# Shaping a minibinder for a cold shock domain protein

The target is a cold shock domain-containing protein from Actinomycetota.

Target sequence: MQGKMLWFNEEKEHGFILTDEGERLYVHRDGFSPGEIPVGRCAHLAVQFEVVEENGERRASGVSAISKDPSPRARRRGASRAAS

Starting binder sequence: SAEIDRIITAYFFKMVKEDPKMYESIMSKIKSSSLRREFKRRVESVDVGEAEREFKRLLRENPNISKRTIELLFHGVAGEFLYAQ

Predicted complex (target, then binder):
């Protein structure tokens, strides 16, 4: 499943994802894949994850950033070309 | 679901509209002036009667939603103003 980070609060150790289907989905720090916990501003960060459910409570699990498209590098291509 | 999120969001702003202490507490913590303006706009524009009717319908249609889940979703909405900066 895919979505975007809405926010993550490091002190409270949780945050929320806006799924592509329009749901606000809770994520605990432990719900991120190893090394994927957001550091600093993460709003709009594209993520993939699984949904787990316990007693009617839904949360994200296995959350990781989606960063495979050279488009982010293409968006910053102007800065690199300016150096050349 | 998107419908659940819409109803929860409206009810959140209805609760804030009806509780001046809650309103001031959240407003004082919003750092961005544009987010403070948007928060105020959402509070002022919410239809209290419709928000309450839709929330009651949500609970009837989703008897398995826990109180903790609902409170967590309210926190999610507030966090967009408090933590997404």
């Amino acid at each position: 499943m895919q979505g975007k980070m809405l926010w993550f609060n490091e002190e409270k150790e949780h945050g929320f994802i806006l799924t592509d289907e329009g749901e606000r989905l809770y994520v605990h720090r432990d719900g991120f894949s190893p090394g994927e916990i957001p550091v600093g501003r993460c709003a709009h960060l594209a993520v993939q994850f699984e949904v787990v459910e316990e007693n009617g409570e839904r949360r994200a699990s296995g959350v990781s950033a989606i960063s495979k498209d050279p488009s982010p590098r293409a968006r910053r291509r102007g800065a690199s070309r300016a150096a050349s | 679901s998107a419908e659940i999120d819409r109803i929860i969001t409206a009810y959140f702003f209805k609760m804030v509209k009806e509780d001046p202490k809650m309103y001031e507490s959240i407003m004082s913590k919003i750092k961005s002036s544009s987010l403070r303006r948007e928060f105020k706009r959402r509070v002022e524009s919410v239809d209290v009667g419709e928000a309450e009717r839709e929330f009651k319908r949500l609970l009837r249609e989703n008897p398995n939603i826990s109180k903790r889940t609902i409170e967590l979703l309210f926190h999610g909405v507030a966090g967009e103003f408090l933590y997404a900066q």

Every structure and outcome here comes from computing and comparing predicted interfaces, with nothing measured.

## Helix 5 and the target's aromatic residues

The binder's L72, on helix 5, rests against the target's Y26. Does L72F compromise binding relative to the starting design? Yes, predicted binding weakens, so the starting design remains the current lead. The new ring touches the target's F16 as well as Y26, but it may fit between them less comfortably than leucine does. Extra contact does not guarantee a better interface.

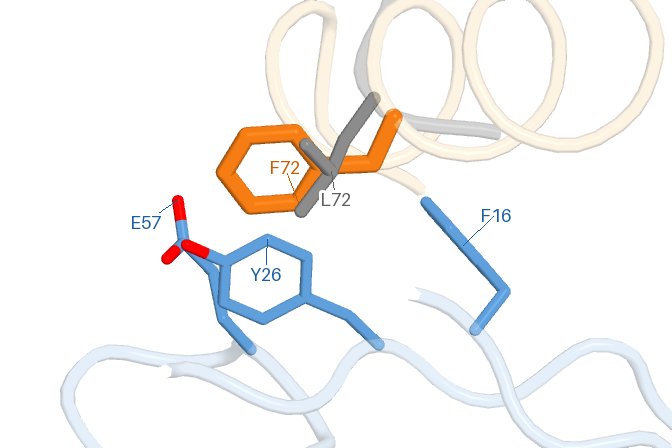
L72F beside the target's F16, Y26 and E57, with the old side chain gray, the new one orange and target residues blue. In every panel, a dashed line is a polar contact in that particular model; the discussion ignores those that don't recur across predictions.

The binder's H75 lies against the target's W7 and H14 and hydrogen bonds to H14. Should H75S be considered a gain-of-binding variant? No, it is predicted to be neutral and is not kept. Serine only grazes the target's W7, H14 and F16, while the binder's R68 now sits near the similarly charged target R59. These contacts do not explain why the candidate holds level.

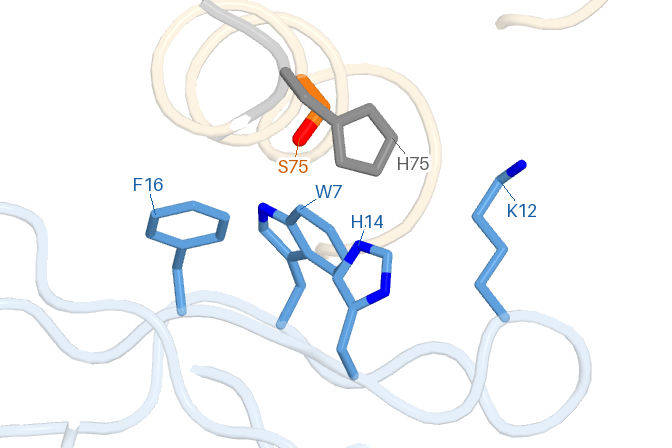
H75S with the target's W7, K12, H14 and F16.

Next door, the binder's G76 makes a backbone hydrogen bond to the target's W7. Does G76M do anything to binding at all? Yes, it greatly weakens predicted binding, and the binder can no longer be placed reliably on the target. Glycine's lack of a side chain probably lets the helix approach W7 closely, leaving no room for methionine.

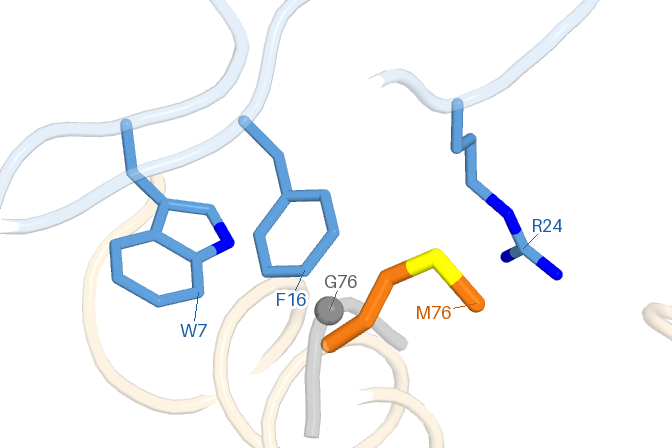
G76M among the target's W7, F16 and R24.

## Around the target's R24

On helix 1, the binder's D5 contacts the target's E23 and R24 and hydrogen bonds to the R24 backbone. Does D5H compromise binding? No, it roughly matches the current lead in the prediction, and D5 stays. Histidine reproduces the same contacts, including the backbone bond, which suggests that this position does not require a negative charge.

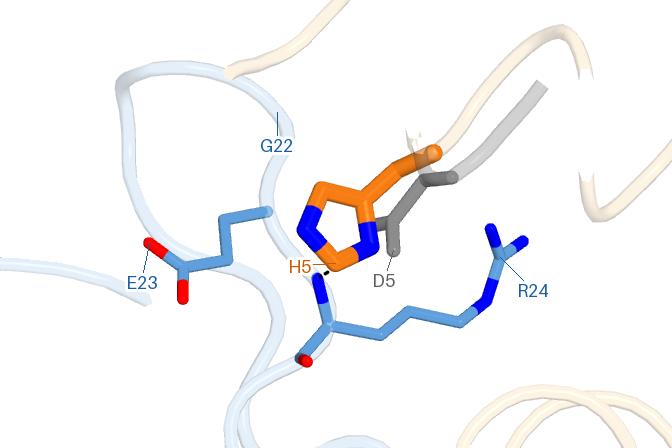
D5H alongside the target's G22, E23 and R24.

Back on helix 5, the binder's L73 only brushes the target's F16 and R24. Should L73Q count as a gain in binding? Yes, predicted binding improves, and this candidate becomes the current lead. Glutamine settles against the target's R24 and hydrogen bonds to its backbone. The likely benefit is that an amide can partner a polar group on the target's strand, which leucine's hydrocarbon cannot do.

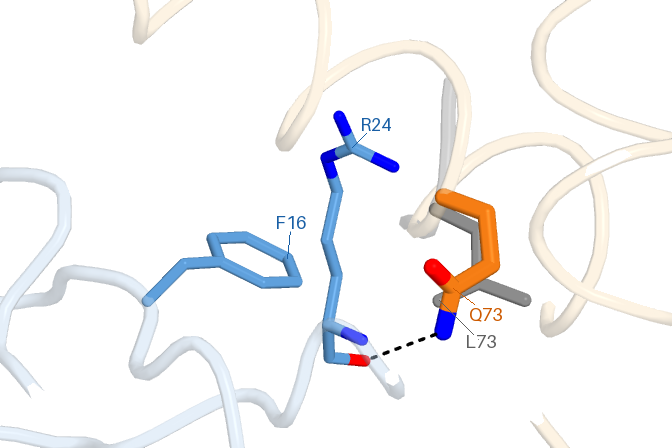
L73Q next to the target's F16 and R24.

## Facing the target's W7

The binder's G76, with its backbone bond to the target's W7, is now exchanged for an acidic residue. Does G76D have any effect on binding? Yes, modelled binding falls far below that of the current lead, and no dependable arrangement of the complex emerges. Aspartate is shorter than methionine, yet probably still too large, and burying its charge could add to the cost.

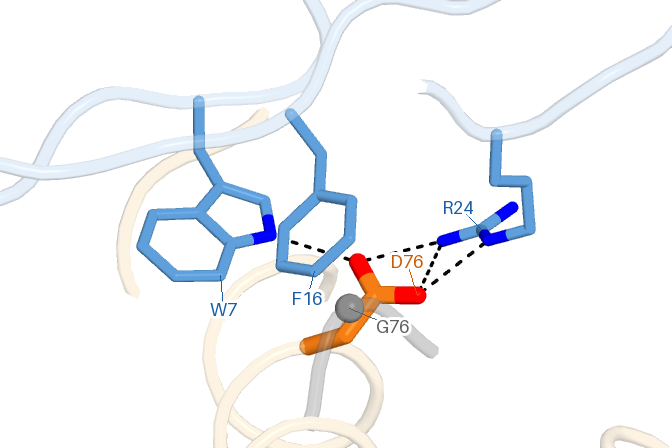
G76D with the target's W7, F16 and R24.

Farther along helix 5, the binder's Y83 lies against the target's W7, N9 and K12. Does Y83A compromise binding relative to the current lead? Yes, the predicted loss is large, and the binder's position becomes uncertain. There are no trustworthy new contacts to inspect, but alanine presumably cannot replace the broad surface of an aromatic ring.

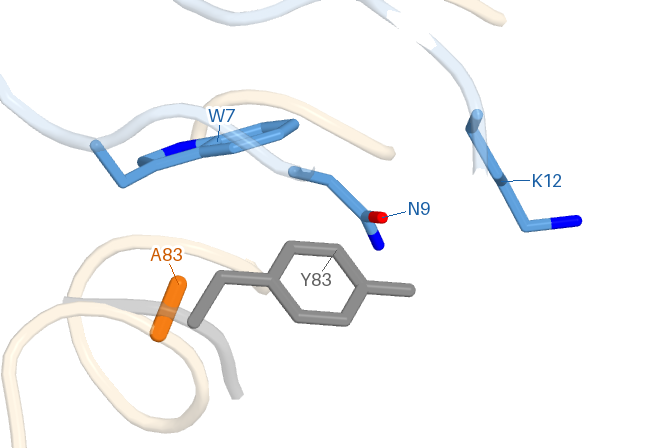
Y83A near the target's W7, N9 and K12.

Y83H puts a different ring where the binder's tyrosine meets those same target residues. Should it be considered a gain-of-binding variant? No, it is expected to bind far more weakly. Histidine still touches the target's W7 and N9 but no longer K12. Together with the alanine result, this suggests that tyrosine's size and reach matter.

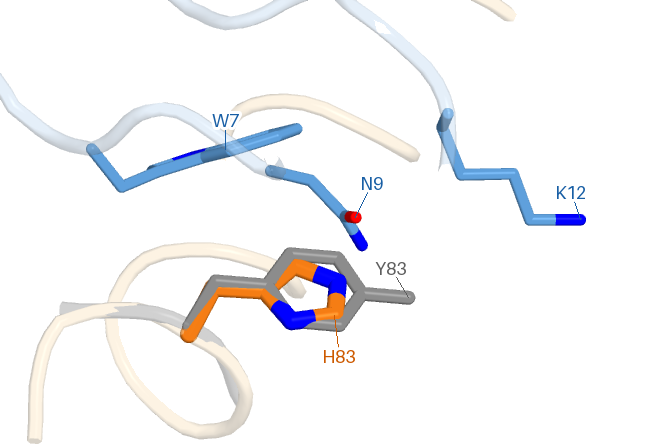
Y83H beside the target's W7, N9 and K12.

G76F places an aromatic side chain on the binder where glycine's backbone bonds to the target's W7. Does it change binding at all? Yes, computed binding drops sharply, again without a reliable placement. Flexible, charged and aromatic replacements all fare badly here, so lack of space is the simplest shared explanation.

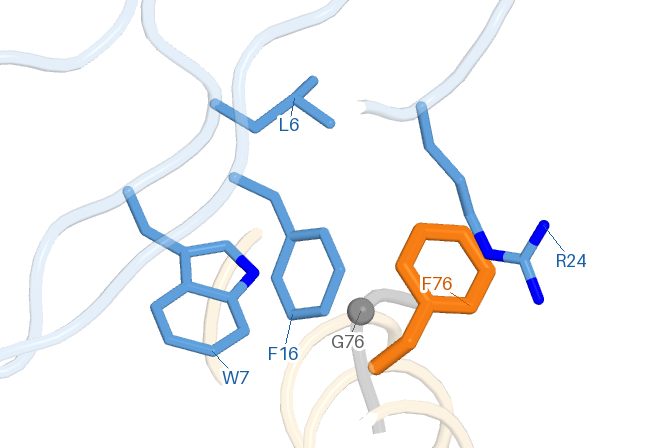
G76F among the target's L6, W7, F16 and R24.

## Helices 1 and 2

The binder's E24, on helix 2, has no persistent contact with the target. Does E24R compromise binding? No, the prediction is about level, and the current lead stands. The new arginine finds no steady partner either, although the binder's R68 loses contact with the target's E57. The charge reversal is probably too far from the interface to matter much.

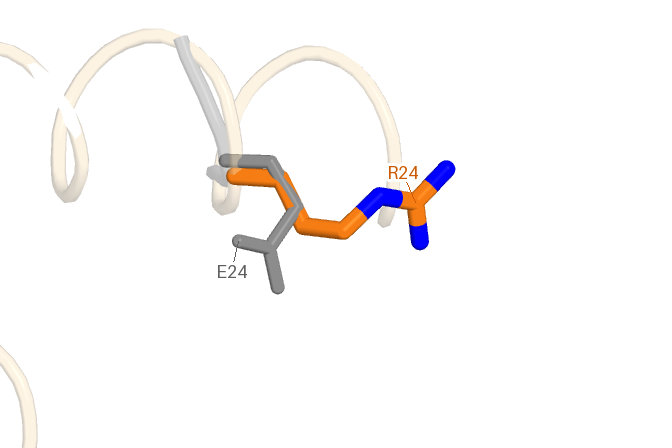
E24R on the binder, with no target residue close enough to draw.

In the current lead, the binder's D5 touches the target's E23 and R24, forming both a backbone hydrogen bond and a salt bridge with R24. Is D5E a gain-of-binding variant? No, it loses predicted binding. Glutamate keeps the R24 contact and salt bridge but gives up E23 and the backbone bond. Its extra carbon may carry the acidic group past the spot where that bond can form.

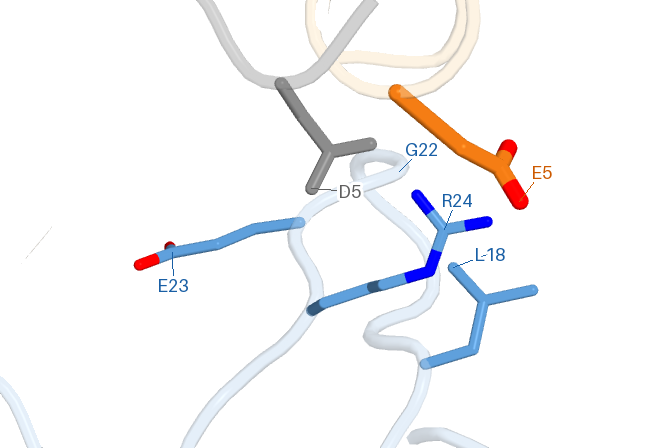
D5E with the target's L18, G22, E23 and R24.

## Near the target's H14 and F16

The binder's H75 now contacts the target's W7, K12 and H14, still hydrogen bonding to H14. Does H75Y do anything to binding? Yes, it weakens it greatly in the prediction. Tyrosine retains W7, H14 and the hydrogen bond, but both it and the binder's Y83 lack contact with the target's K12. The larger ring may disturb how these neighbors fit together.

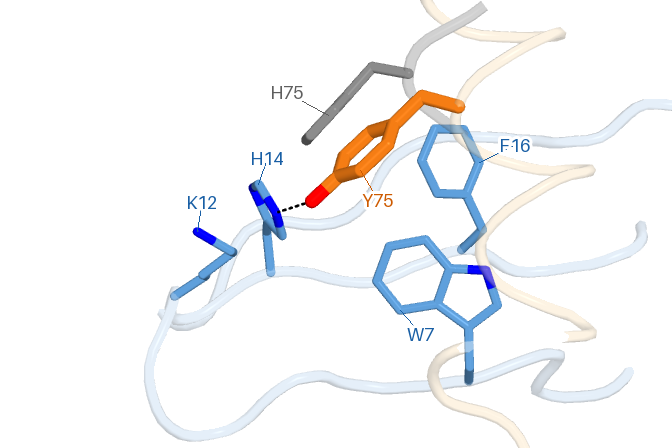
H75Y beside the target's W7, K12, H14 and F16.

The binder's L72 makes only glancing contact with the target's F16 and Y26 in the current lead. Does L72V compromise binding? Yes, modelled binding declines. Valine sits against F16, while the binder's H75 trades its packing against the target's H14 for F16. That shift may be the cost. With both valine and phenylalanine doing worse, leucine's intermediate size seems to suit this spot.

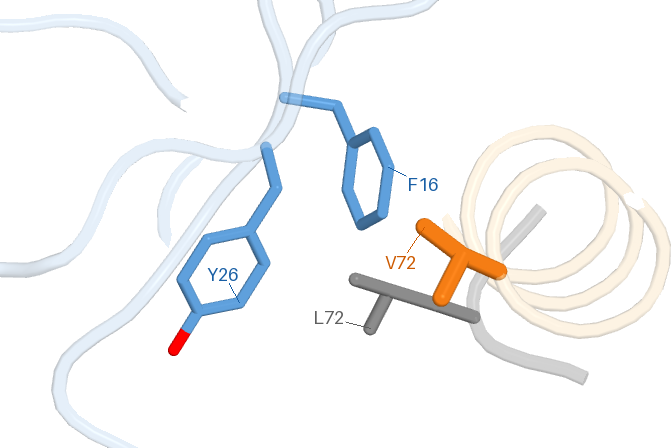
L72V next to the target's F16 and Y26.

H75F puts a nonpolar ring where the binder's histidine touches the target's W7 and K12 and bonds to H14. Should it count as a gain in binding? No, a large loss is predicted. Phenylalanine merely skims the target's W7 and F16, and the binder's Y83 again loses the target's K12. Serine was tolerated in the starting design without the hydrogen bond, whereas tyrosine fares badly with it, so excess bulk is the likelier problem.

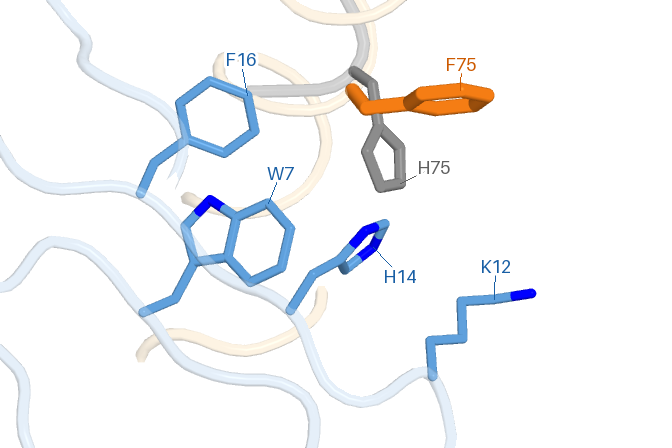
H75F with the target's W7, K12, H14 and F16.

## The R24 strand and the periphery

D5T places a small, neutral side chain where the binder's aspartate touches the target's E23 and holds R24 by a salt bridge and a backbone hydrogen bond. Does it affect binding at all? Yes, it strengthens predicted binding, and D5T joins L73Q in the current lead. Threonine keeps these contacts except for the salt bridge. Removing a negative charge beside E23 may help, but histidine brought no gain earlier, so threonine's compact shape probably matters too.

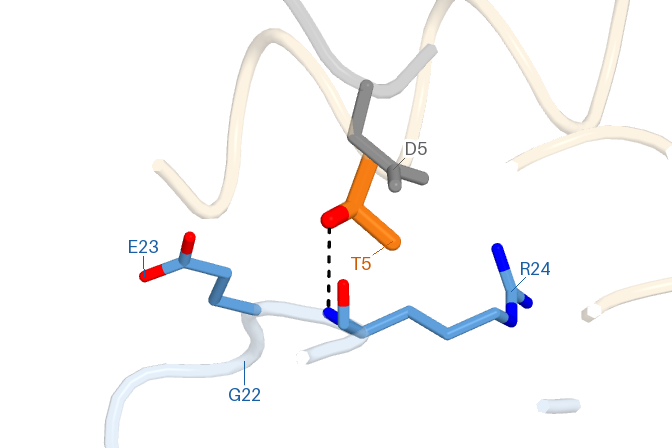
D5T alongside the target's G22, E23 and R24.

On helix 3, the binder's E38 has no lasting target partner. Does E38M compromise binding? No, it is predicted to match the current lead and is not carried forward. Methionine makes no steady contact either, which probably explains the neutral result. Elsewhere, the backbone hydrogen bond between the binder's Q85 and the target's R41 disappears without evident cost.

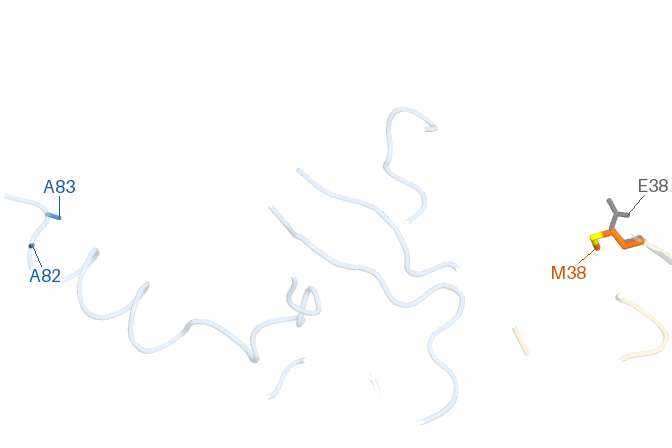
E38M with the target's A82 and A83.

The binder's Q85 ends the chain in a loop, where it makes that backbone bond to the target's R41. Should Q85N be considered a gain-of-binding variant? No, computed binding is about the same, so glutamine stays. The shorter asparagine hardly reaches R41, another sign that this peripheral bond contributes little.

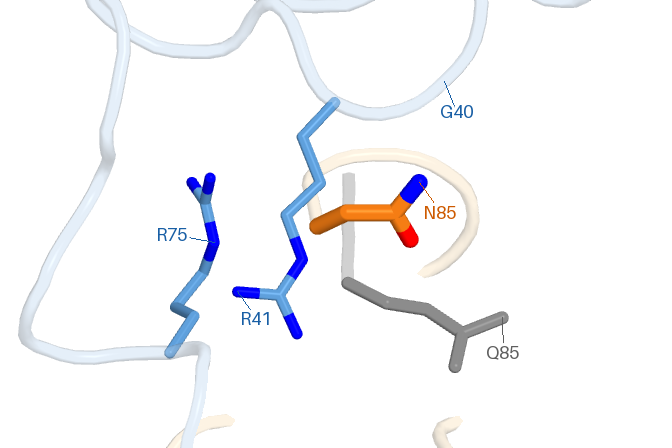
Q85N near the target's G40, R41 and R75.

## The middle of helix 5

The binder's A78 sits on helix 5 without any consistent target contact. Does A78L do anything to binding? Yes, it is predicted to strengthen it, and the current lead now carries A78L with D5T and L73Q. Leucine has no steady target contact either, but the binder's L72 now presses against the target's F16. The larger side chain may adjust how the helix sits within the binder, though the contacts alone cannot establish this.

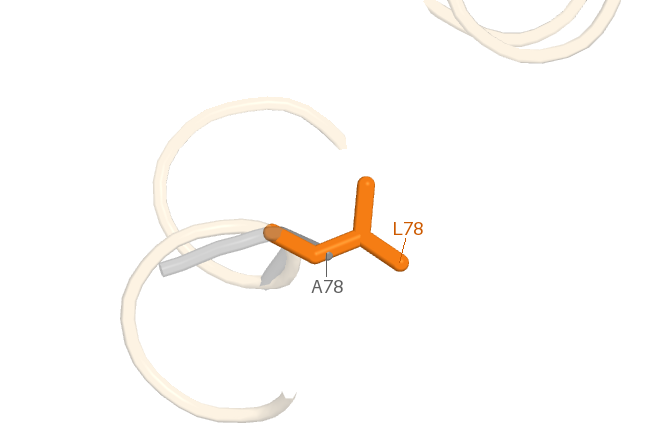
A78L on the binder, with no target residue near enough to show.

The binder's V77 leans on the target's R24. Does V77E compromise binding relative to the current lead? No, the two are about equal in the prediction, and valine stays. Glutamate keeps the contact and adds a salt bridge, and the binder's Q73 gains a backbone hydrogen bond to the same arginine. Meanwhile, the binder's L72 loses contact with the target's F16, so the gains and the loss may cancel.

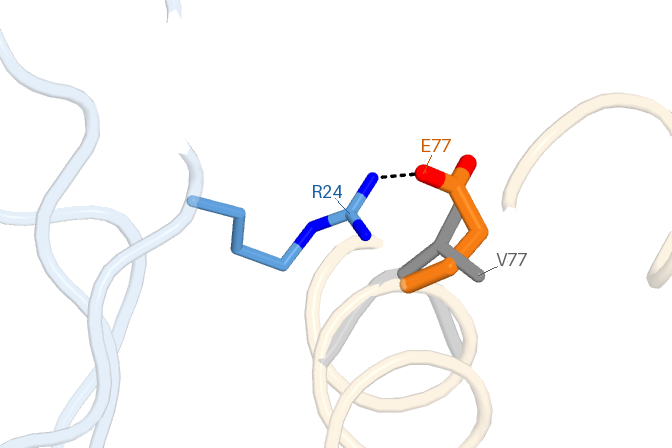
V77E beside the target's R24.

## What this target wants from a binder

The best design overall carries D5T, L73Q and A78L. It has a confidently modelled interface and is predicted to bind far better than the starting design.

Final binder sequence: SAEITRIITAYFFKMVKEDPKMYESIMSKIKSSSLRREFKRRVESVDVGEAEREFKRLLRENPNISKRTIELQFHGVLGEFLYAQ

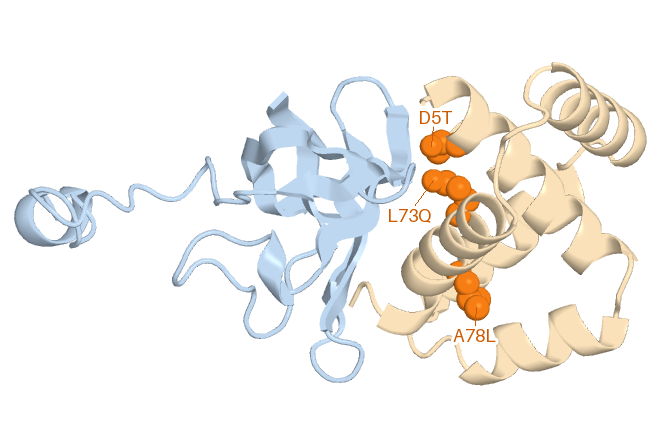
The whole final complex, with the target pale blue, the binder pale orange and the side chains changed by D5T, L73Q and A78L as orange spheres.

Around the target's W7, the predictions favor a close fit: glycine at binder position 76, tyrosine at 83 reaching the target's K12, and a modestly sized polar residue such as histidine at 75. Leucine is preferred at binder position 72, against the target's F16 and Y26, and also at 78, where its benefit appears indirect.

Around the target's R24, they favor neutral polar side chains that hydrogen bond to its backbone, namely threonine at binder position 5 and glutamine at 73. The binder's T9, V77 and E80 also engage this arginine, although T9 and E80 remain untested.

The predictions argue against adding a side chain at binder position 76, enlarging the ring at 75, shrinking 83, resizing 72 or lengthening the acid at 5. They also give little reason to chase extra salt bridges, since good fit and well-placed backbone hydrogen bonds appear to count for more on this target.